Designing a minibinder against a Rathayibacter sigma-70 family RNA polymerase sigma factor

Target, the sigma factor from an unclassified Rathayibacter: MRHMPAPLAGPDRFAAVAAAVADPVRRYLWRRTDSATADDVLAATLSVLWRRSADVPEDDPVPWAIGVARLQLQNARRMQRRQVMLAQRIAVVDPPQVQIDEGEASGTEETVRLVLARMREQDAELLRLWAWEELDVRGIAAVLGVTANAVSIRLHRARRRFAELYDSTDPHAPEGGLR

Starting binder: EMSPEELLEEMKKHKNKSPILREFYEIFRRKFKRFIRLREANDPDDDPLRRRLERQLYQLADIFMNLVDYYEARQ

Modelled complex:
């Protein structure tokens, strides 16, 4: 294992991994934030990769990179809440380009968005990673830093809860308590 | 020590030598535009963000130039 290609050159390892993960990470970010924040988080993610390229899994670097991006996005959102007035000034000078996630919403797309908004955030994110990033259970486990077994159980429950909410169209209109 | 403007021009010379170099250049360029706008506005409330953008610009440029030096040394 120590003789794997990782010792061949840190910069070669970085370049190969970065080439493989930049687009998936950018798409992950574009689905969750505006273009300026996405650039910030992508840059931070690539900087982490530069420092830690030897730590990246050989067989699938994308979940690892999305996991880093997820943590960096959480950090960026925390900072933005402190910088709300500043963000509004930047938007005026350099208008945001990101609105595609909310664009031409169909009835189905709006229903999905509303159902996800009614779920616990951690469950909604499991569904997004599975459906949008198309990660399997192992990939999601790598992103979240938990076991594959834990993901399997939680994803199963999240899908069931989604289906229940989606089918009911109005979760606050129970019929004899069955809903 | 090179300014962000000088770094942009230096990076531009190498950006097409690989896909990852071009990626770093484009991220740098967009972030550079944001940095310049904040520096020109000169509003003290922006100082934390402006400083973070500046640090990120130098970090990106450092990685970029290390990659360039590495590839050139291998030739």
């Amino acid at each position: 294992m120590r003789h794997m290609p990782a010792p061949l050159a840190g910069p070669d390892r970085f370049a190969a991994v970065a080439a493989a993960v930049a687009d998936p990470v950018r798409r992950y970010l574009w689905r969750r934030t505006d273009s300026a924040t996405a650039d910030d988080v992508l840059a931070a993610t690539l900087s982490v990769l530069w420092r830690r390229s030897a730590d990246v899994p050989e067989d699938d670097p994308v979940p690892w990179a999305i996991g880093v991006a997820r943590l960096q996005l959480q950090n960026a959102r925390r900072m933005q809440r402190r910088q709300v007035m500043l963000a509004q000034r930047i938007a005026v000078v350099d208008p945001p380009q990101v609105q595609i996630d909310e664009g031409e919403a169909s009835g189905t797309e709006e229903t999905v968005r509303l159902v996800l908004a009614r779920m616990r955030e951690q469950d909604a994110e499991l569904l997004r990673l599975w459906a949008w990033e198309e990660l399997d259970v192992r990939g999601i486990a790598a992103v979240l830093g938990v076991t594959a077994n834990a993901v399997s159980i939680r994803l199963h429950r999240a899908r069931r809860r989604f289906a229940e909410l989606y089918d009911s169209t109005d979760p606050h209109a129970p019929e004899g308590g069955l809903r | 020590e090179m300014s962000p403007e000088e770094l942009l021009e230096e990076m531009k010379k190498h950006k097409n030598k690989s896909p990852i170099l071009r990626e770093f250049y484009e991220i740098f360029r967009r972030k550079f535009k944001r940095f310049i706008r904040l520096r020109e506005a000169n509003d003290p409330d922006d100082d934390p963000l402006r400083r973070r953008l500046e640090r990120q610009l130098y970090q990106l440029a450092d990685i970029f130039m290390n990659l360039v030096d590495y590839y050139e040394a291998r030739q």

All structures and binding outcomes here are computer predictions, and none was measured.

1. The first mutant combined D45F, in a binder loop, with I63D in helix 3. The starting design had no reliable placement on the target, so neither old residue had contacts to report. Computed binding went down, and the start remained the parent. The mutant could not be placed reliably either, leaving the drop unexplained.

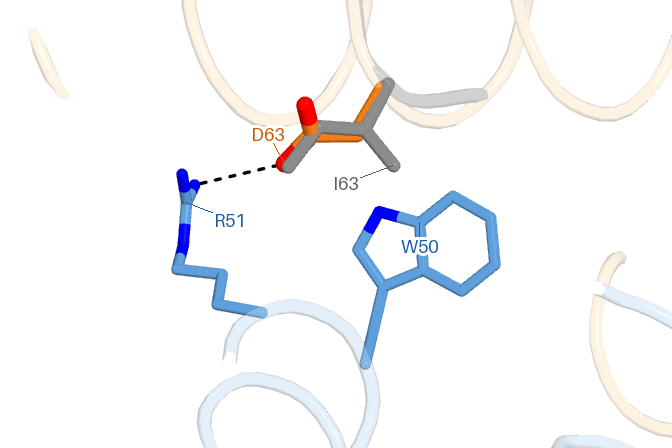
Binder change I63D near target W50 and R51, with the old binder overlaid on the new pose, the old side chain gray, the new one orange and target residues blue. Each close-up shows one of several predicted models, with close polar atoms joined by dashes; only those that persist from model to model count as bonds in the text.

2. Y70W and R74Q enlarged an aromatic ring and removed a positive charge at the end of binder helix 3, again with no known contacts to start from. The predicted effect was about neutral, and neither change was kept. The binder's position on the target stayed uncertain.

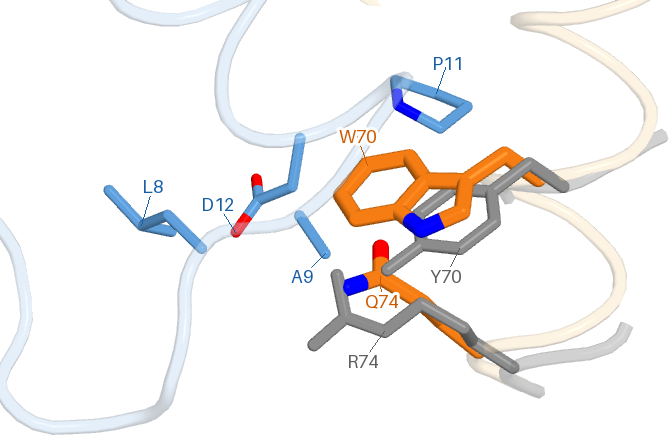
Binder changes Y70W and R74Q with target L8, A9, P11 and D12.

3. F24Y added a hydroxyl in binder helix 2, while L49R put a charge in helix 3. Neither old residue had an identifiable partner. The predicted effect was negative, so the parent stood. Both changes made hydrophobic positions more polar, but there was no trustworthy complex to show whether that was the cause.

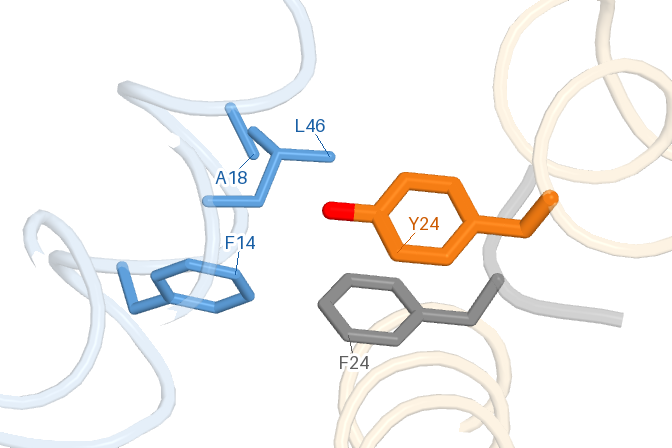
Binder change F24Y with target F14, A18 and L46.

4. E23L in helix 2 came with L49W in helix 3, both on the still unplaced starting binder. Computed binding went up, and this mutant became the parent. It had a defined pose, in which binder L23 rested against target A22 and binder W49 grazed target Q83. Leucine plausibly suited the small nonpolar surface of alanine better than a charged glutamate did, although this mutant alone could not separate the two changes.

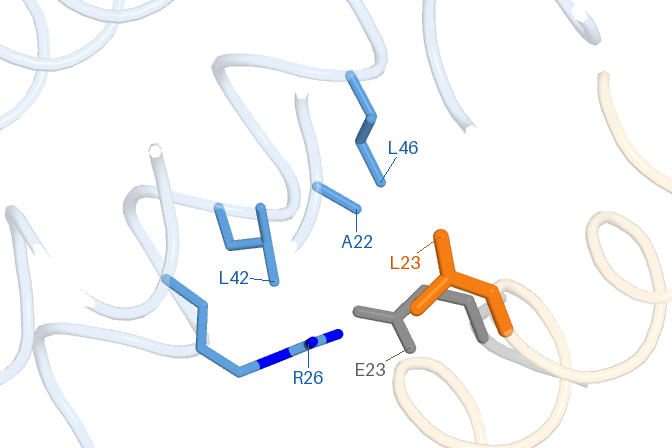
Binder change E23L with target A22, R26, L42 and L46.

5. W49S replaced the helix 3 tryptophan that grazed target Q83 with a small polar residue. Computed binding held about level, and W49 stayed. The serine hydrogen-bonded to Q83; elsewhere, binder R30 gained packing against target D39 and binder R34 lost its packing against target A36. The large ring seemed dispensable here, hinting that the previous gain had not depended on it.

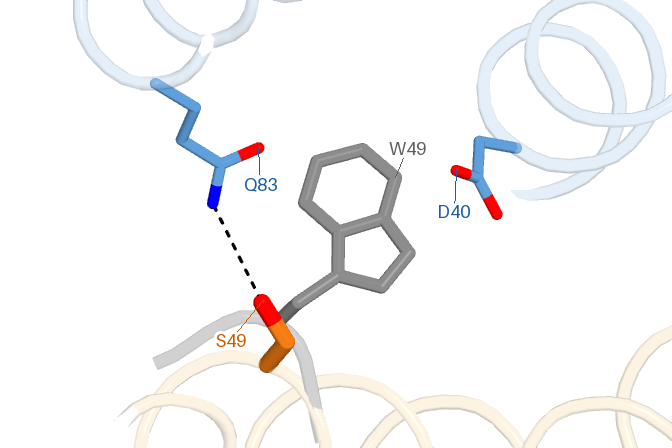
Binder change W49S with target D40 and Q83.

6. R30H and I63A were tried together. Binder R30, in helix 2, sat near the like charge of target R26, while I63, in helix 3, lay against target F14 and W50. The predicted effect was strongly negative, and the pair was discarded. The binder no longer had a dependable pose. Alanine probably left a gap against the two aromatic rings that isoleucine had covered, though the histidine may also have contributed.

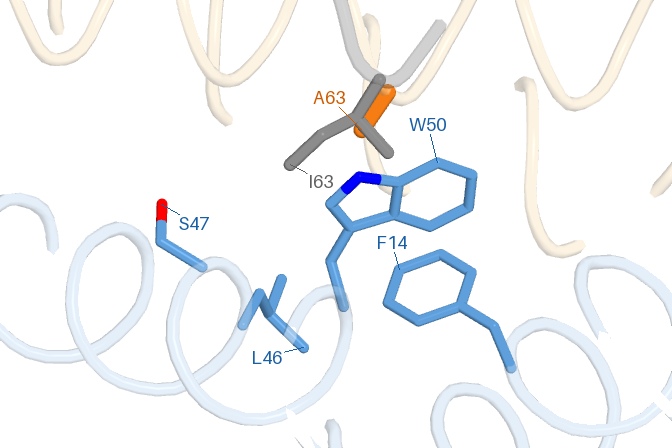
Binder change I63A with target F14, L46, S47 and W50.

7. R34K exchanged one positive residue for another in helix 2. The arginine had packed against target A36, hydrogen-bonded to its backbone and formed a salt bridge with target D40. Computed binding was essentially unchanged, and the parent kept R34. Lysine found no lasting partner and the pose shifted, which suggested that those arginine contacts were not essential.

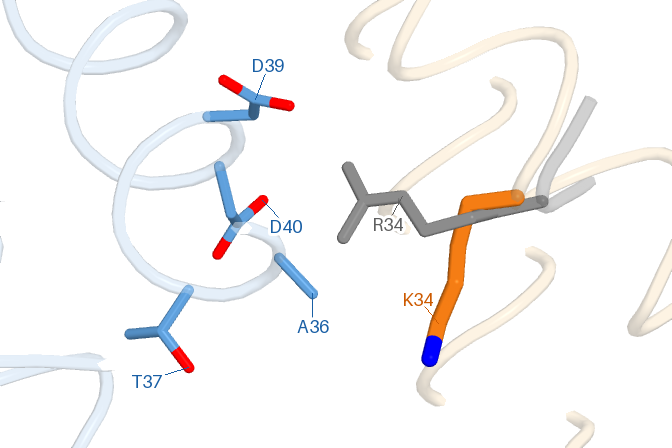
Binder change R34K with target A36, T37, D39 and D40.

8. F24R and L60M altered two hydrophobic contacts: binder F24 in helix 2 had leaned on target F14 and L46, and L60 in helix 3 on target A43. Computed binding fell sharply, and neither change was carried forward. No reliable pose remained. Pushing a charged arginine against a nonpolar patch was the likelier cause, since leucine to methionine is a mild swap, but the two were not separated.

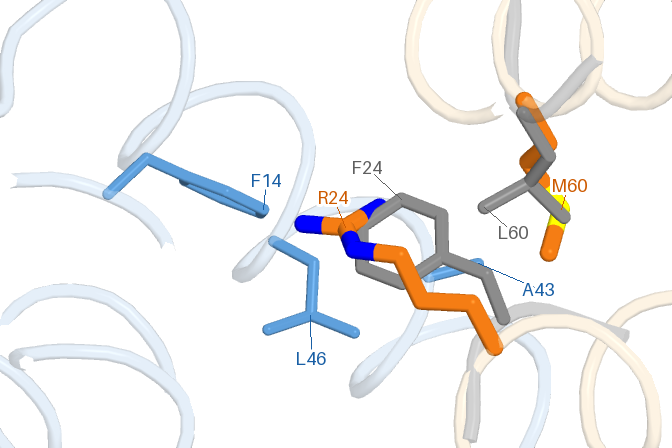
Binder changes F24R and L60M, overlaid on the parent's pose, with target F14, A43 and L46.

9. F24L put a smaller hydrophobic residue in place of the same ring against target F14 and L46. The predicted effect was positive, making this the new parent. L24 only brushed L46, while binder R30 left the vicinity of target R26 and settled against target D39. The smaller side chain may have let helix 2 sit more comfortably, moving R30 from a repelling neighbor to an attracting one.

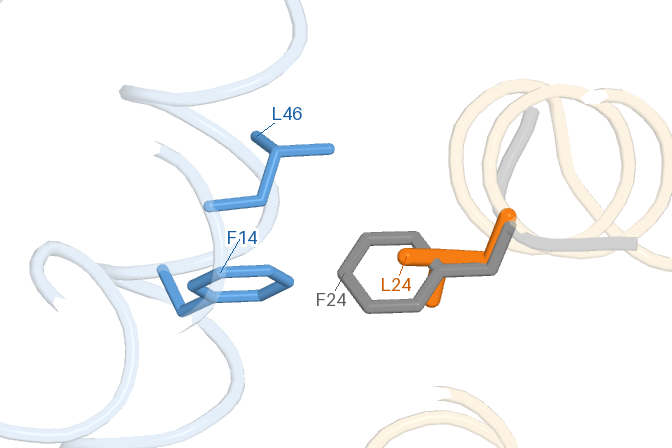
Binder change F24L with target F14 and L46.

10. Y70L replaced a helix 3 tyrosine that lay against target P11 and D12 and hydrogen-bonded to D12. Computed binding went down, so Y70 stayed. Leucine still touched both residues but had no hydroxyl to offer the aspartate, making the lost hydrogen bond the likely cost.

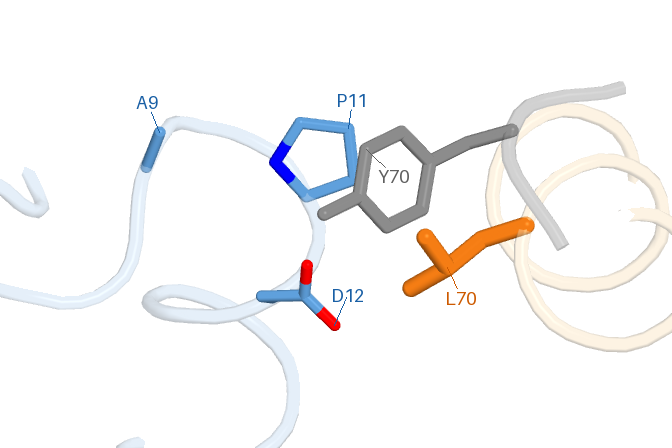
Binder change Y70L with target A9, P11 and D12.

11. L23G removed a helix 2 side chain that made only light contact with target A22, R26 and L46. The predicted effect was large and negative, and the parent was retained. The mutant could not be placed with confidence. Glycine offers no hydrophobic cover and tends to destabilize helices, and either could explain why such a lightly engaged position mattered so much.

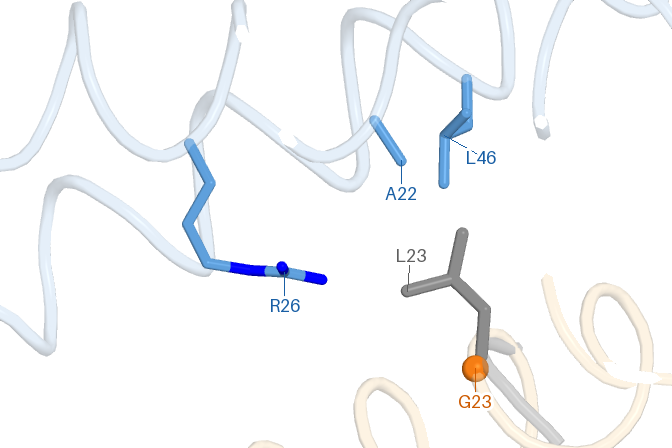
Binder change L23G, overlaid on the parent's pose, with target A22, R26 and L46.

12. L23F and R30M both lay in helix 2, where L23 brushed target A22, R26 and L46, and R30 packed and formed a salt bridge with target D39. Computed binding hardly moved, and the pair was not adopted. F23 pressed against A22 and L46, while M30 had no steady partner. Binder L24 reached target F14, and binder Q56 and Q59 gained hydrogen bonds to target D40 and S47, respectively. Meanwhile, binder I20 lost its contact with target A18, and binder K31 and R34 lost their salt bridges to D40. The gains and losses may simply have cancelled.

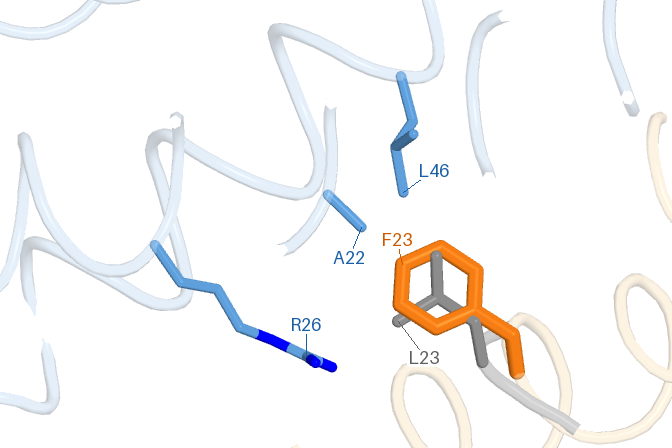
Binder change L23F with target A22, R26 and L46.

13. R30W and L67N replaced the helix 2 arginine paired with target D39 and a helix 3 leucine nestled among target P11, F14 and W50. The predicted effect was negative, leaving the parent in place. The binder took a different pose, with W30 grazing target R160, and N67 hydrogen-bonding to target S106 and touching T108. A polar asparagine probably fitted the original hydrophobic patch poorly, although the bulky tryptophan could have shared the blame.

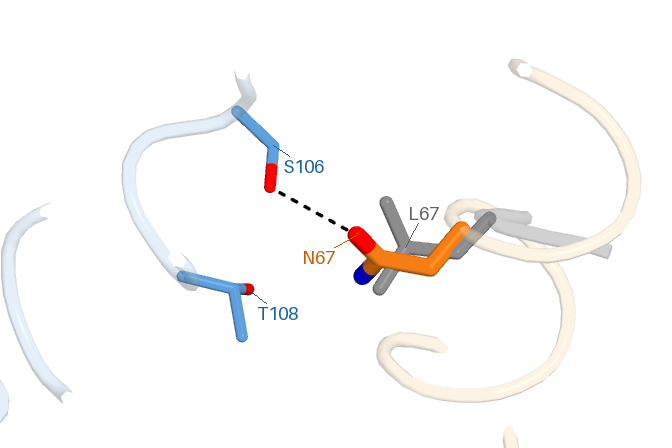
Binder change L67N near target S106 and T108, with the old binder overlaid on the new pose.

14. R52Y and L53Q changed neighbors in helix 3. R52 had formed a salt bridge with target D40 and lain against target M79, while L53 had only skimmed D40. Computed binding rose substantially, and the mutant became the parent. Y52 kept the M79 contact and Q53 hydrogen-bonded to D40. Binder K31 gained packing against target D39, while binder I20 lost target A18 and binder R34 lost its salt bridge to D40. An aromatic ring beside methionine and an amide beside aspartate were both plausible improvements, and neither could be credited alone.

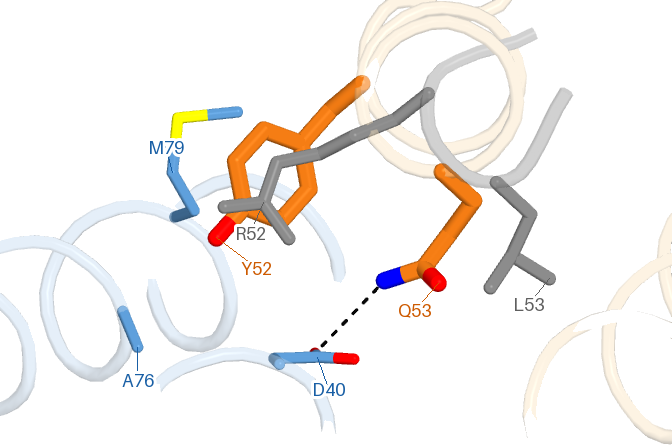
Binder changes R52Y and L53Q with target D40, A76 and M79.

15. Q53F and L67V, both in helix 3, replaced the glutamine bonded to target D40 and shortened the leucine touching target P11, F14 and W50. The predicted effect was strongly negative, and both were dropped. The binder lost its defined pose. Phenylalanine could not supply the hydrogen bond, and valine has less reach and suits helices less well than leucine, so either or both may have been responsible.

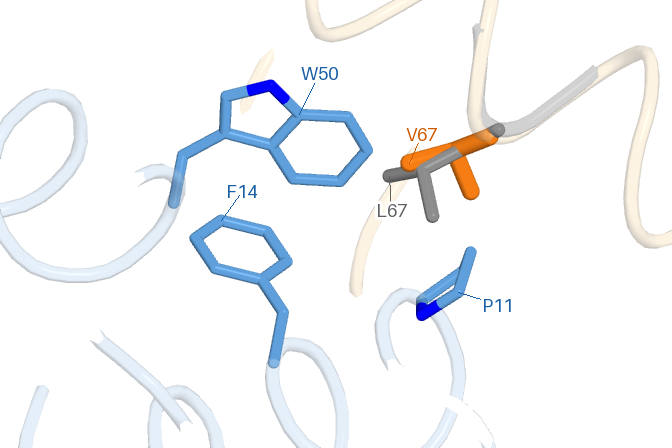
Binder change L67V, overlaid on the parent's pose, with target P11, F14 and W50.

The best design was mutant 14, which carried E23L, F24L, L49W, R52Y and L53Q. Its computed binding was far above that of the start, and its interface was confidently predicted.

Final binder: EMSPEELLEEMKKHKNKSPILRLLYEIFRRKFKRFIRLREANDPDDDPWRRYQERQLYQLADIFMNLVDYYEARQ

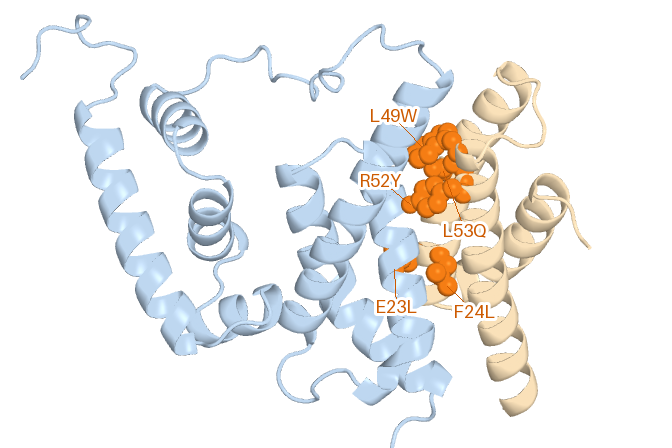
The whole final complex, with the target pale blue, the binder pale orange and the side chains that differ from the start as orange spheres.

Against this target, the predictions favored hydrophobic cover for the patch around P11, F14 and W50. Binder I63 and L67 supplied it, flanked by I20 on target F14 and A15 and by N66 on W50. Binder I27 and L60 extended the packing to target L42 and A43, respectively. At the edge, target D12 took a hydrogen bond from binder Y70, where tyrosine outperformed leucine, and a salt bridge from binder R74.

The target's acidic D39 and D40 were met by positive charges and hydrogen-bond donors: binder R30, K31 and R34 formed salt bridges, and Q53 and Q56 made hydrogen bonds. Some of these appeared individually replaceable. Nearby, binder W49 and Y52 covered target M79, although serine had served about as well at 49 in an earlier parent. Binder positions 23 and 24 mattered despite little direct contact: the predictions favored a sizeable hydrophobic residue at 23, and leucine over phenylalanine at 24.

The clearest things to avoid in the binder were glycine at 23 and leucine at 70. Arginine at 24, smaller or polar residues at 63 and 67, and phenylalanine at 53 also accompanied lower computed binding, though each was tested only alongside another change.